# Side-chain substitutions in a nanobody against a Caballeronia ANTAR domain-containing protein

The target is an ANTAR domain-containing protein from Caballeronia, possibly just one domain of it. The site is a helical surface with a mix of hydrophobic, polar and charged side chains.

Target sequence: MTTNEHELLQGSSTDHRIADCHRMIEAQSERLAKAIFSGADPTQARVVLYCLKGSLSALEASKAAIALDVRASIHQSLFGTPNKSKTK

Starting nanobody (VHH): QVQLQESGGGLVQAGGSLRLSCAASGRIFSDIDMAWFRQTPGKEREFVAAILEPEGLILYADSVKGRLTISRGNAKNTVSLQMNVLKPDDTAVYYCAAHQTLGGRASTYWGQGTQVTVSS

Here is the predicted structure of the unmutated complex.
């Protein structure tokens, strides 16, 4: 598997995790709202929602990093730009 | 001691749009939580959308995400619900709700409701 193919497969896996995280956030949002407006203690539901939103942010940052790596690899393949910046 | 007044309901064709508004008055402390719920006859009242304070956290039910948008007016005691791409299943009485803690005591308030009817 080439570096581009590996990075594209990683991007697809990250997309599935992002979609799962969105579904969990939507379900947890409903639980939190129901707790507040029914008079139940919302503390645990709010903490869970906050953690899910943090996970989503981390996944989206990872997706952005993968996309930058793929674009750099494509540029290198098309234009033959050698080591213009070593890993430092 | 908080009164809620909804407005903007009515009859609309499927695919159409409506904007609901709710104004809270009375003994309001800053940063009141506000929400929309809806109910069809014979069913439980279901959550639609909320803005929770102090962060302005916006929450949506799964069934309305991407079509309905909750927002605050210029004053934080007002909330609107922009309803786009309406479906017959969105037909319901829409209730505004508010929640605040006053002197360590939590209170929830409900409006009278406004009818939204979406025709096929």
């Amino acid at each position: 598997m080439t570096t581009n193919e590996h990075e594209l497969l990683q991007g697809s896996s990250t997309d599935h995790r992002i979609a799962d995280c969105h579904r969990m956030i939507e379900a947890q949002s409903e639980r939190l709202a129901k707790a507040i407006f029914s008079g139940a203690d919302p503390t645990q539901a709010r903490v869970v929602l906050y953690c899910l939103k943090g996970s989503l942010s981390a996944l989206e940052a990872s997706k952005a990093a993968i996309a930058l790596d793929v674009r750099a690899s494509i540029h290198q393949s098309l234009f033959g730009t050698p080591n213009k910046s070593k890993t430092k | 001691q908080v009164q809620l007044q909804e407005s903007g309901g009515g009859l609309v064709q499927a695919g159409g749009s409506l904007r609901l508004s709710c104004a809270a008055s009375g003994r309001i402390f800053s940063d009141i939580d506000m929400a929309w719920f809806r109910q069809t006859p014979g069913k439980e009242r279901e959550f639609v959308a909320a803005i929770l304070e102090p962060e302005g956290l916006i929450l949506y039910a799964d069934s309305v995400k991407g079509r309905l948008t909750i927002s605050r007016g210029n004053a934080k005691n007002t909330v609107s619900l922009q309803m786009n791409v309406l479906k017959p299943d969105d037909t319901a009485v829409y209730y505004c709700a508010a929640h605040q803690t006053l002197g360590g005591r939590a209170s929830t308030y409900w409006g009278q409701g406004t009818q939204v009817t979406v025709s096929s």

All structures and binding outcomes here are a model's predictions, and none has been measured. Numbering runs sequentially along each chain, with no antibody scheme. Each design modifies the template, meaning the best binder so far.

## L52→Y

Carrying L52→Y, the binder is predicted to bind worse than the template, here the starting nanobody. Its CDR2 leucine rests against target L32, I36 and F37, whereas the tyrosine variant cannot be placed reliably. A rigid ring with a polar tip may suit this hydrophobic patch poorly. Leucine stays.

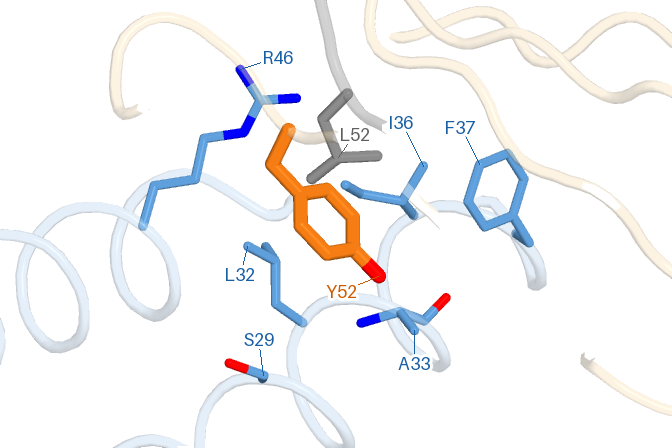
L52→Y with target S29, L32, A33, I36, F37 and R46, showing the old side chain in gray, the new one in orange and target residues in blue. These views use one predicted model apiece and draw its polar contacts as dashes; the text follows the consensus of the predictions, so the two can differ.

## A97→I

Set against the template, the A97→I variant has inferior predicted binding. The alanine, in CDR3, touches target F37 with only a methyl for a side chain. Isoleucine yields no dependable pose, perhaps because its branched bulk takes space the target's ring needs, and it is dropped.

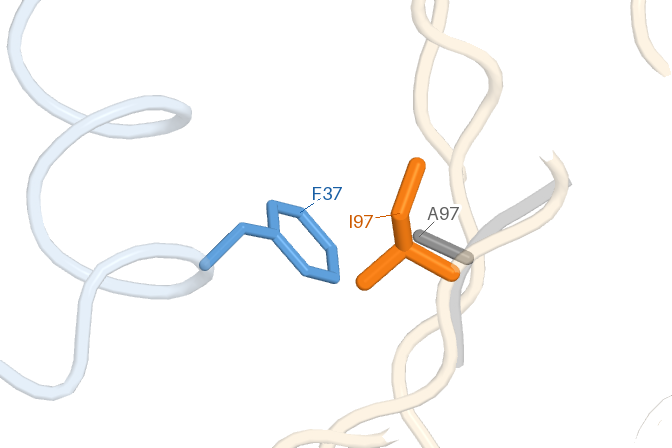
A97→I beside target F37.

## A97→Y

From what the model says, A97→Y likely diminishes binding. Aromatic rings can stack, but alanine's contact with target F37 gives way to an uncertain complex. Together with the isoleucine result, this suggests limited room, and A97 remains.

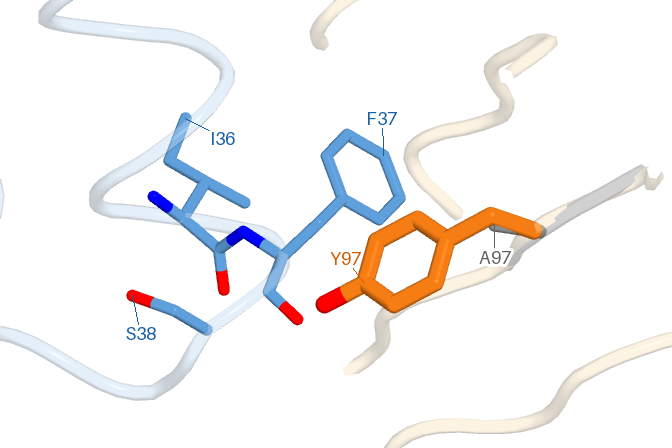
A97→Y laid onto the template's pose, with target I36, F37 and S38.

## A35→M

With A35→M, predicted binding deteriorates relative to the template. This CDR1 alanine also meets target F37, and with methionine the model settles on no clear arrangement. Methionine is hydrophobic and flexible, so size is the likelier problem. The template is unchanged.

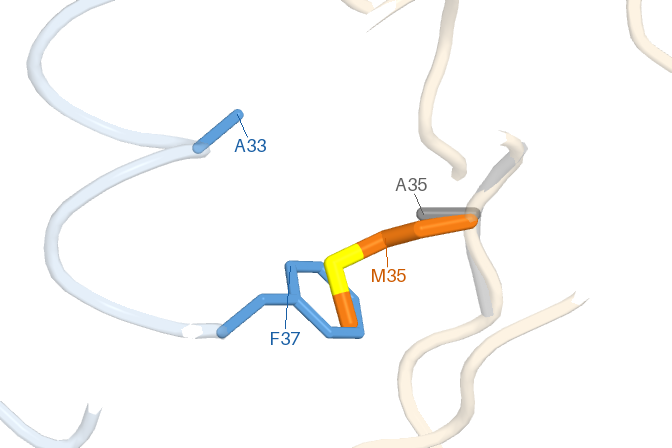
A35→M laid onto the template's pose, with target A33 and F37.

## A98→P

The binder carrying A98→P is expected to bind worse than the template. A98 in CDR3 only grazes target F37, and the variant has no trustworthy pose, so contacts explain little. Proline removes a backbone NH and could distort the strand holding binder A97 and H99. It is not kept.

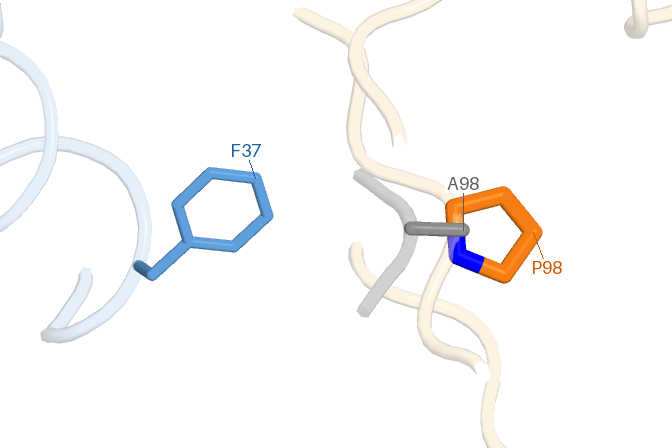
A98→P near target F37.

## L52→K

Compared with the template, the L52→K variant is inferior in predicted binding. Leucine lies on the nonpolar trio of target L32, I36 and F37, while lysine leaves the model unsure where the binder sits. Burying a charge among those residues would probably be costly, and the substitution is discarded.

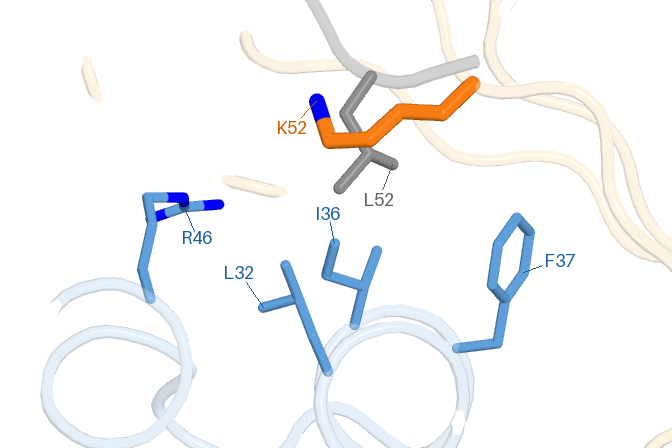
L52→K with target L32, I36, F37 and R46.

## P54→R

According to the model, P54→R likely has little effect on binding. Neither residue at this CDR2 position keeps a lasting contact with the target, which probably explains why such a different side chain is tolerated. The template retains proline.

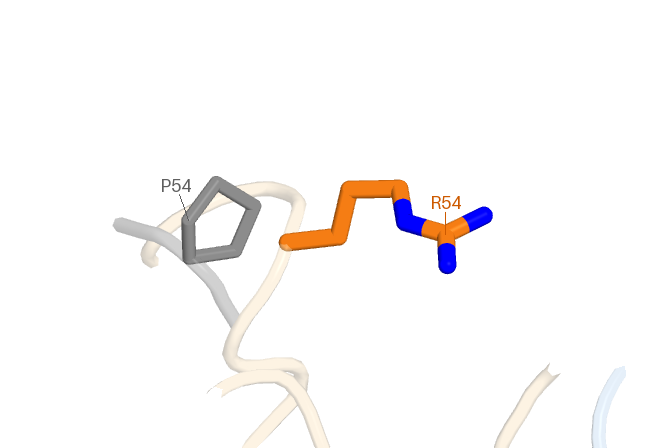
P54→R with the old binder laid onto the new pose and no target residue close enough to draw.

## H99→I

For H99→I, predicted binding falls below the template's. The CDR3 histidine lies against target I36 and F37, while the isoleucine variant's placement is uncertain. The flat ring may fit here in a way that a branched chain cannot, even a more hydrophobic one. H99 stays.

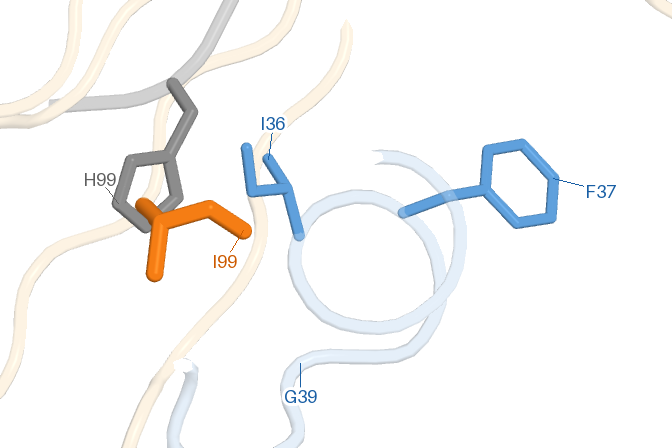
H99→I with target I36, F37 and G39.

## L57→E

Carrying L57→E, the binder is modelled as binding better than the template. The CDR2 leucine only brushes target L32, L49 and K53, but glutamate forms salt bridges with target R46 and K53. The gain plausibly comes from trading an underused hydrophobic group for a charge that complements this basic patch. E57 joins the template.

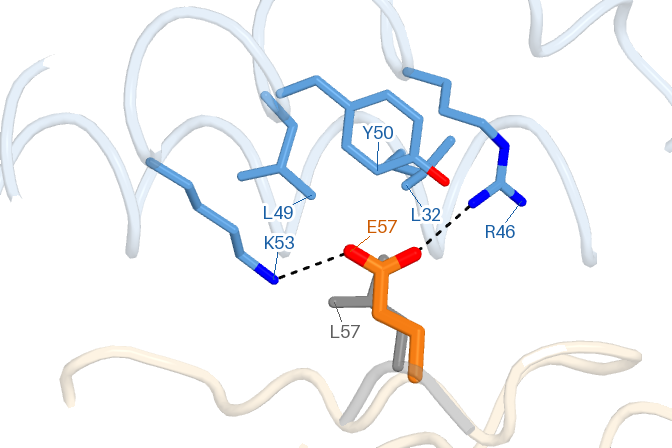
L57→E with target L32, R46, L49, Y50 and K53.

## T108→V

Set against the template, the T108→V variant has superior predicted binding. Both residues at this CDR3 position contact target F37. Valine keeps threonine's branched shape and swaps its hydroxyl for a methyl, probably a better neighbour for a phenyl ring. V108 is carried forward.

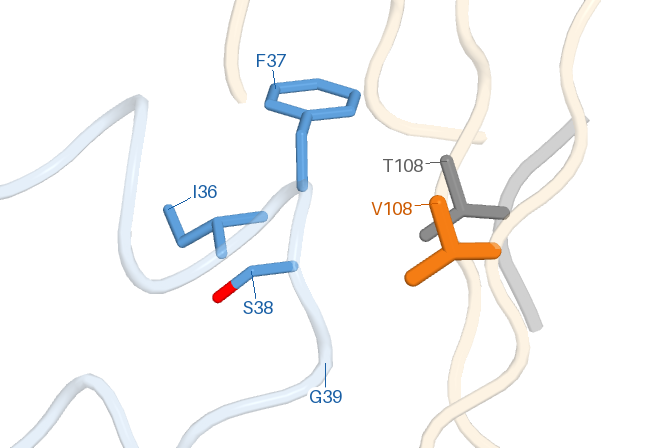
T108→V with target I36, F37, S38 and G39.

## A35→Q

The model suggests that A35→Q greatly diminishes binding. Alanine sits against target F37, and glutamine leaves no credible pose to inspect. Like methionine it may crowd the ring, with the possible added cost of burying a polar amide. Alanine is retained.

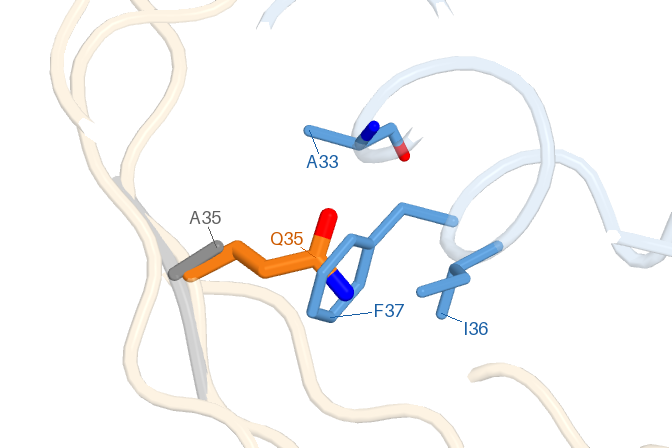
A35→Q laid onto the template's pose, with target A33, I36 and F37.

## L59→P

With L59→P, predicted binding improves on the template. In CDR2, leucine contacts target S29 and L32, whereas proline contacts S29 and E30, and the pose shifts. Binder F47 gains contact with target K34, binder L52 with target A33, and binder E55 with target L32. Meanwhile binder L52 leaves target I36, and binder D62 moves away from the like-charged target E26.

The benefit may therefore come from reseating the binder and easing repulsion as much as from proline's own contacts. P59 enters the template.

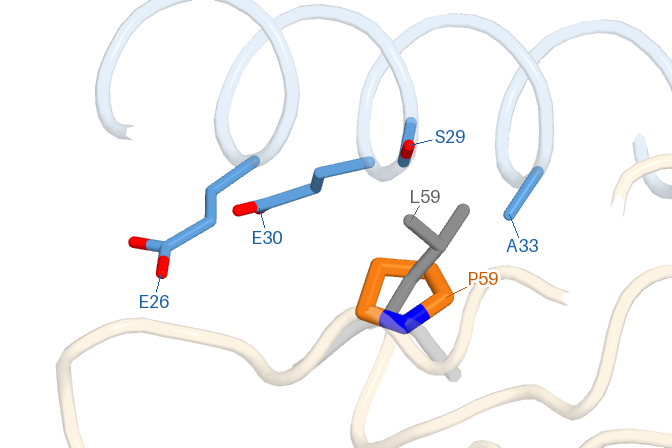
L59→P with the old binder laid onto the new pose, showing target E26, S29, E30 and A33.

## L52→F

The binder carrying L52→F is predicted to bind far worse than the template. Phenylalanine keeps leucine's contacts with target L32 and A33 and adds I36. However, binder E55 loses its packing against target L32 and L49, and binder E57 loses target S29. The ring seems to fit at its neighbours' expense, so leucine stays.

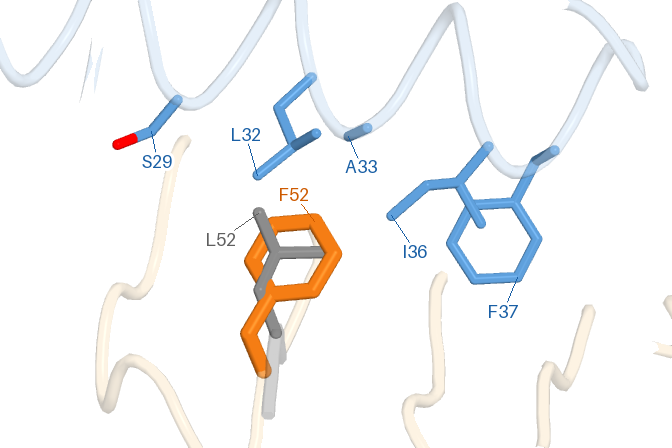
L52→F with target S29, L32, A33, I36 and F37.

## V108→Y

Next to the template, the V108→Y variant shows inferior computed binding. Valine rests on target F37, whereas tyrosine meets target I36 instead, and binder E57 no longer packs against target K53. The larger residue may be unable to tuck in beside the target's ring as threonine and valine do. V108 remains.

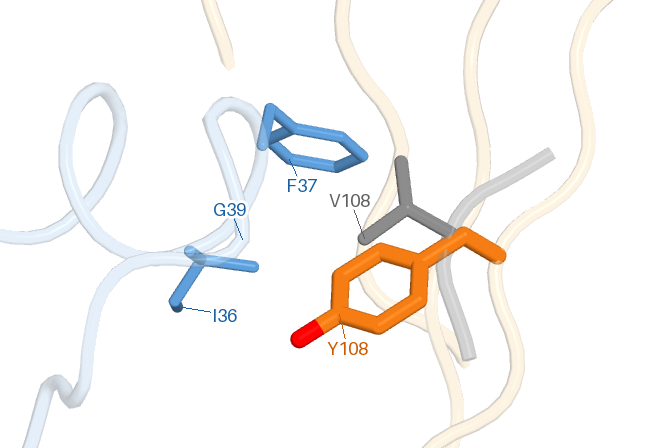
V108→Y with target I36, F37 and G39.

## M34→W/E55→D

From what the model says, M34→W/E55→D likely enhances binding. At position 34 in CDR1, methionine and tryptophan both only skim target F37. In CDR2, aspartate preserves glutamate's packing against target L32 and L49, its salt bridge with R46 and its backbone hydrogen bond with K53. It also adds packing and a hydrogen bond with target Y50.

Those new contacts make the shorter acid a tempting explanation, but tryptophan could act through the nanobody's own fold. Neither is tested alone, so the credit belongs to the pair, and both join the template.

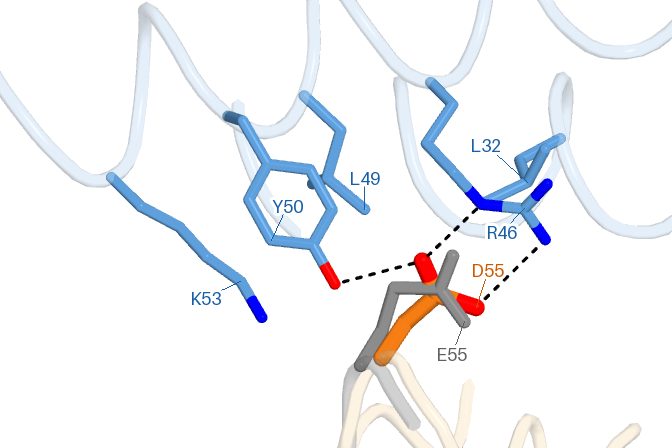
E55→D with target L32, R46, L49, Y50 and K53.

## F29→A/A97→G

For F29→A/A97→G, predicted binding stays about level with the template. Position 29 in CDR1 has no persistent target contact with either residue, while glycine at 97 reduces alanine's packing against target F37 to a light touch. Shrinking position 97 appears easier to tolerate than enlarging it, although the two substitutions could offset each other. Neither is kept.

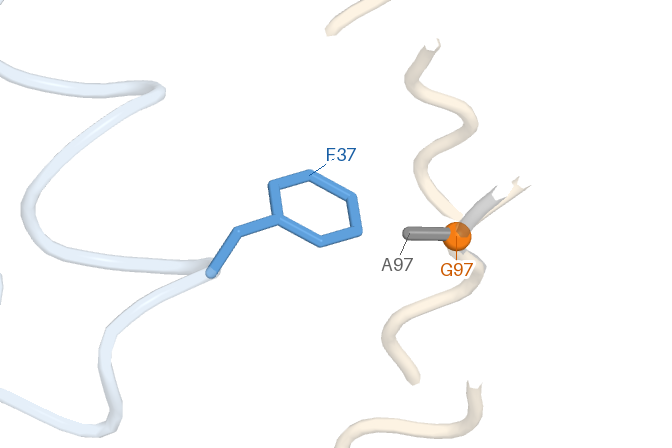
A97→G beside target F37.

## I28→V

Carrying I28→V, the binder is expected to bind much like the template. Neither side chain at this CDR1 position engages the target consistently, so removing one carbon probably leaves the interface undisturbed. The template keeps isoleucine.

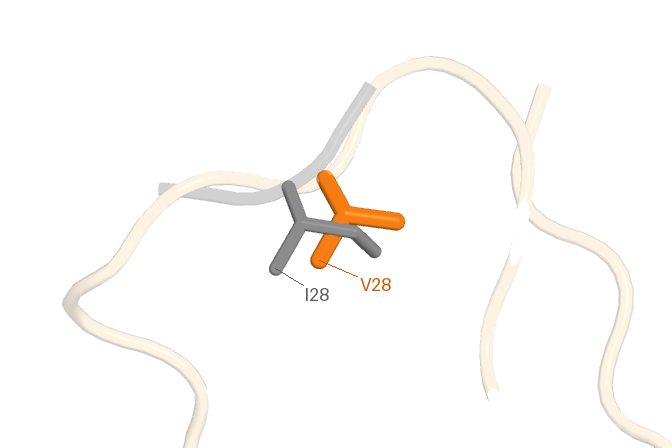
I28→V, with no target residue close enough to draw.

## The resulting nanobody

The best design overall carries M34→W/E55→D/L57→E/L59→P/T108→V. It is predicted to bind far better than the starting nanobody, with moderate confidence in the modelled interface.

Final sequence: QVQLQESGGGLVQAGGSLRLSCAASGRIFSDIDWAWFRQTPGKEREFVAAILEPDGEIPYADSVKGRLTISRGNAKNTVSLQMNVLKPDDTAVYYCAAHQTLGGRASVYWGQGTQVTVSS

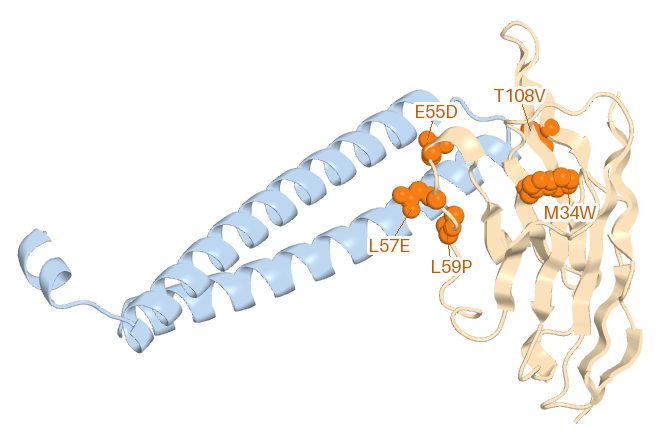
The whole final complex, with the target in pale blue, the binder in pale orange and the side chains that differ from the start as orange spheres.

## What this target wants from a binder

The predictions favor a snug, largely nonpolar pocket around target F37, lined by binder D33, A35, F37, A97, H99, V108 and W110. They prefer small residues at 35 and 97, histidine over isoleucine at 99, and valine over threonine or tyrosine at 108. Nearby, leucine at binder 52 covers target L32 and A33 and outperforms every replacement tried.

Around that core, the model favors complementary charges. Binder D55, introduced together with W34, pairs with target R46 and hydrogen-bonds to target Y50. Binder E57 pairs with target K53, and binder K65 with target E26. Proline suits binder 59 against target S29 and E30, while framework F47 lies across target E30, A33 and K34.

The predictions argue against bulk at binder 35 and 97, aromatic rings or lysine at 52, tyrosine at 108 and proline at 98. The substitutions tried at 28, 29 and 54, which lack lasting target contacts, bring no predicted gain.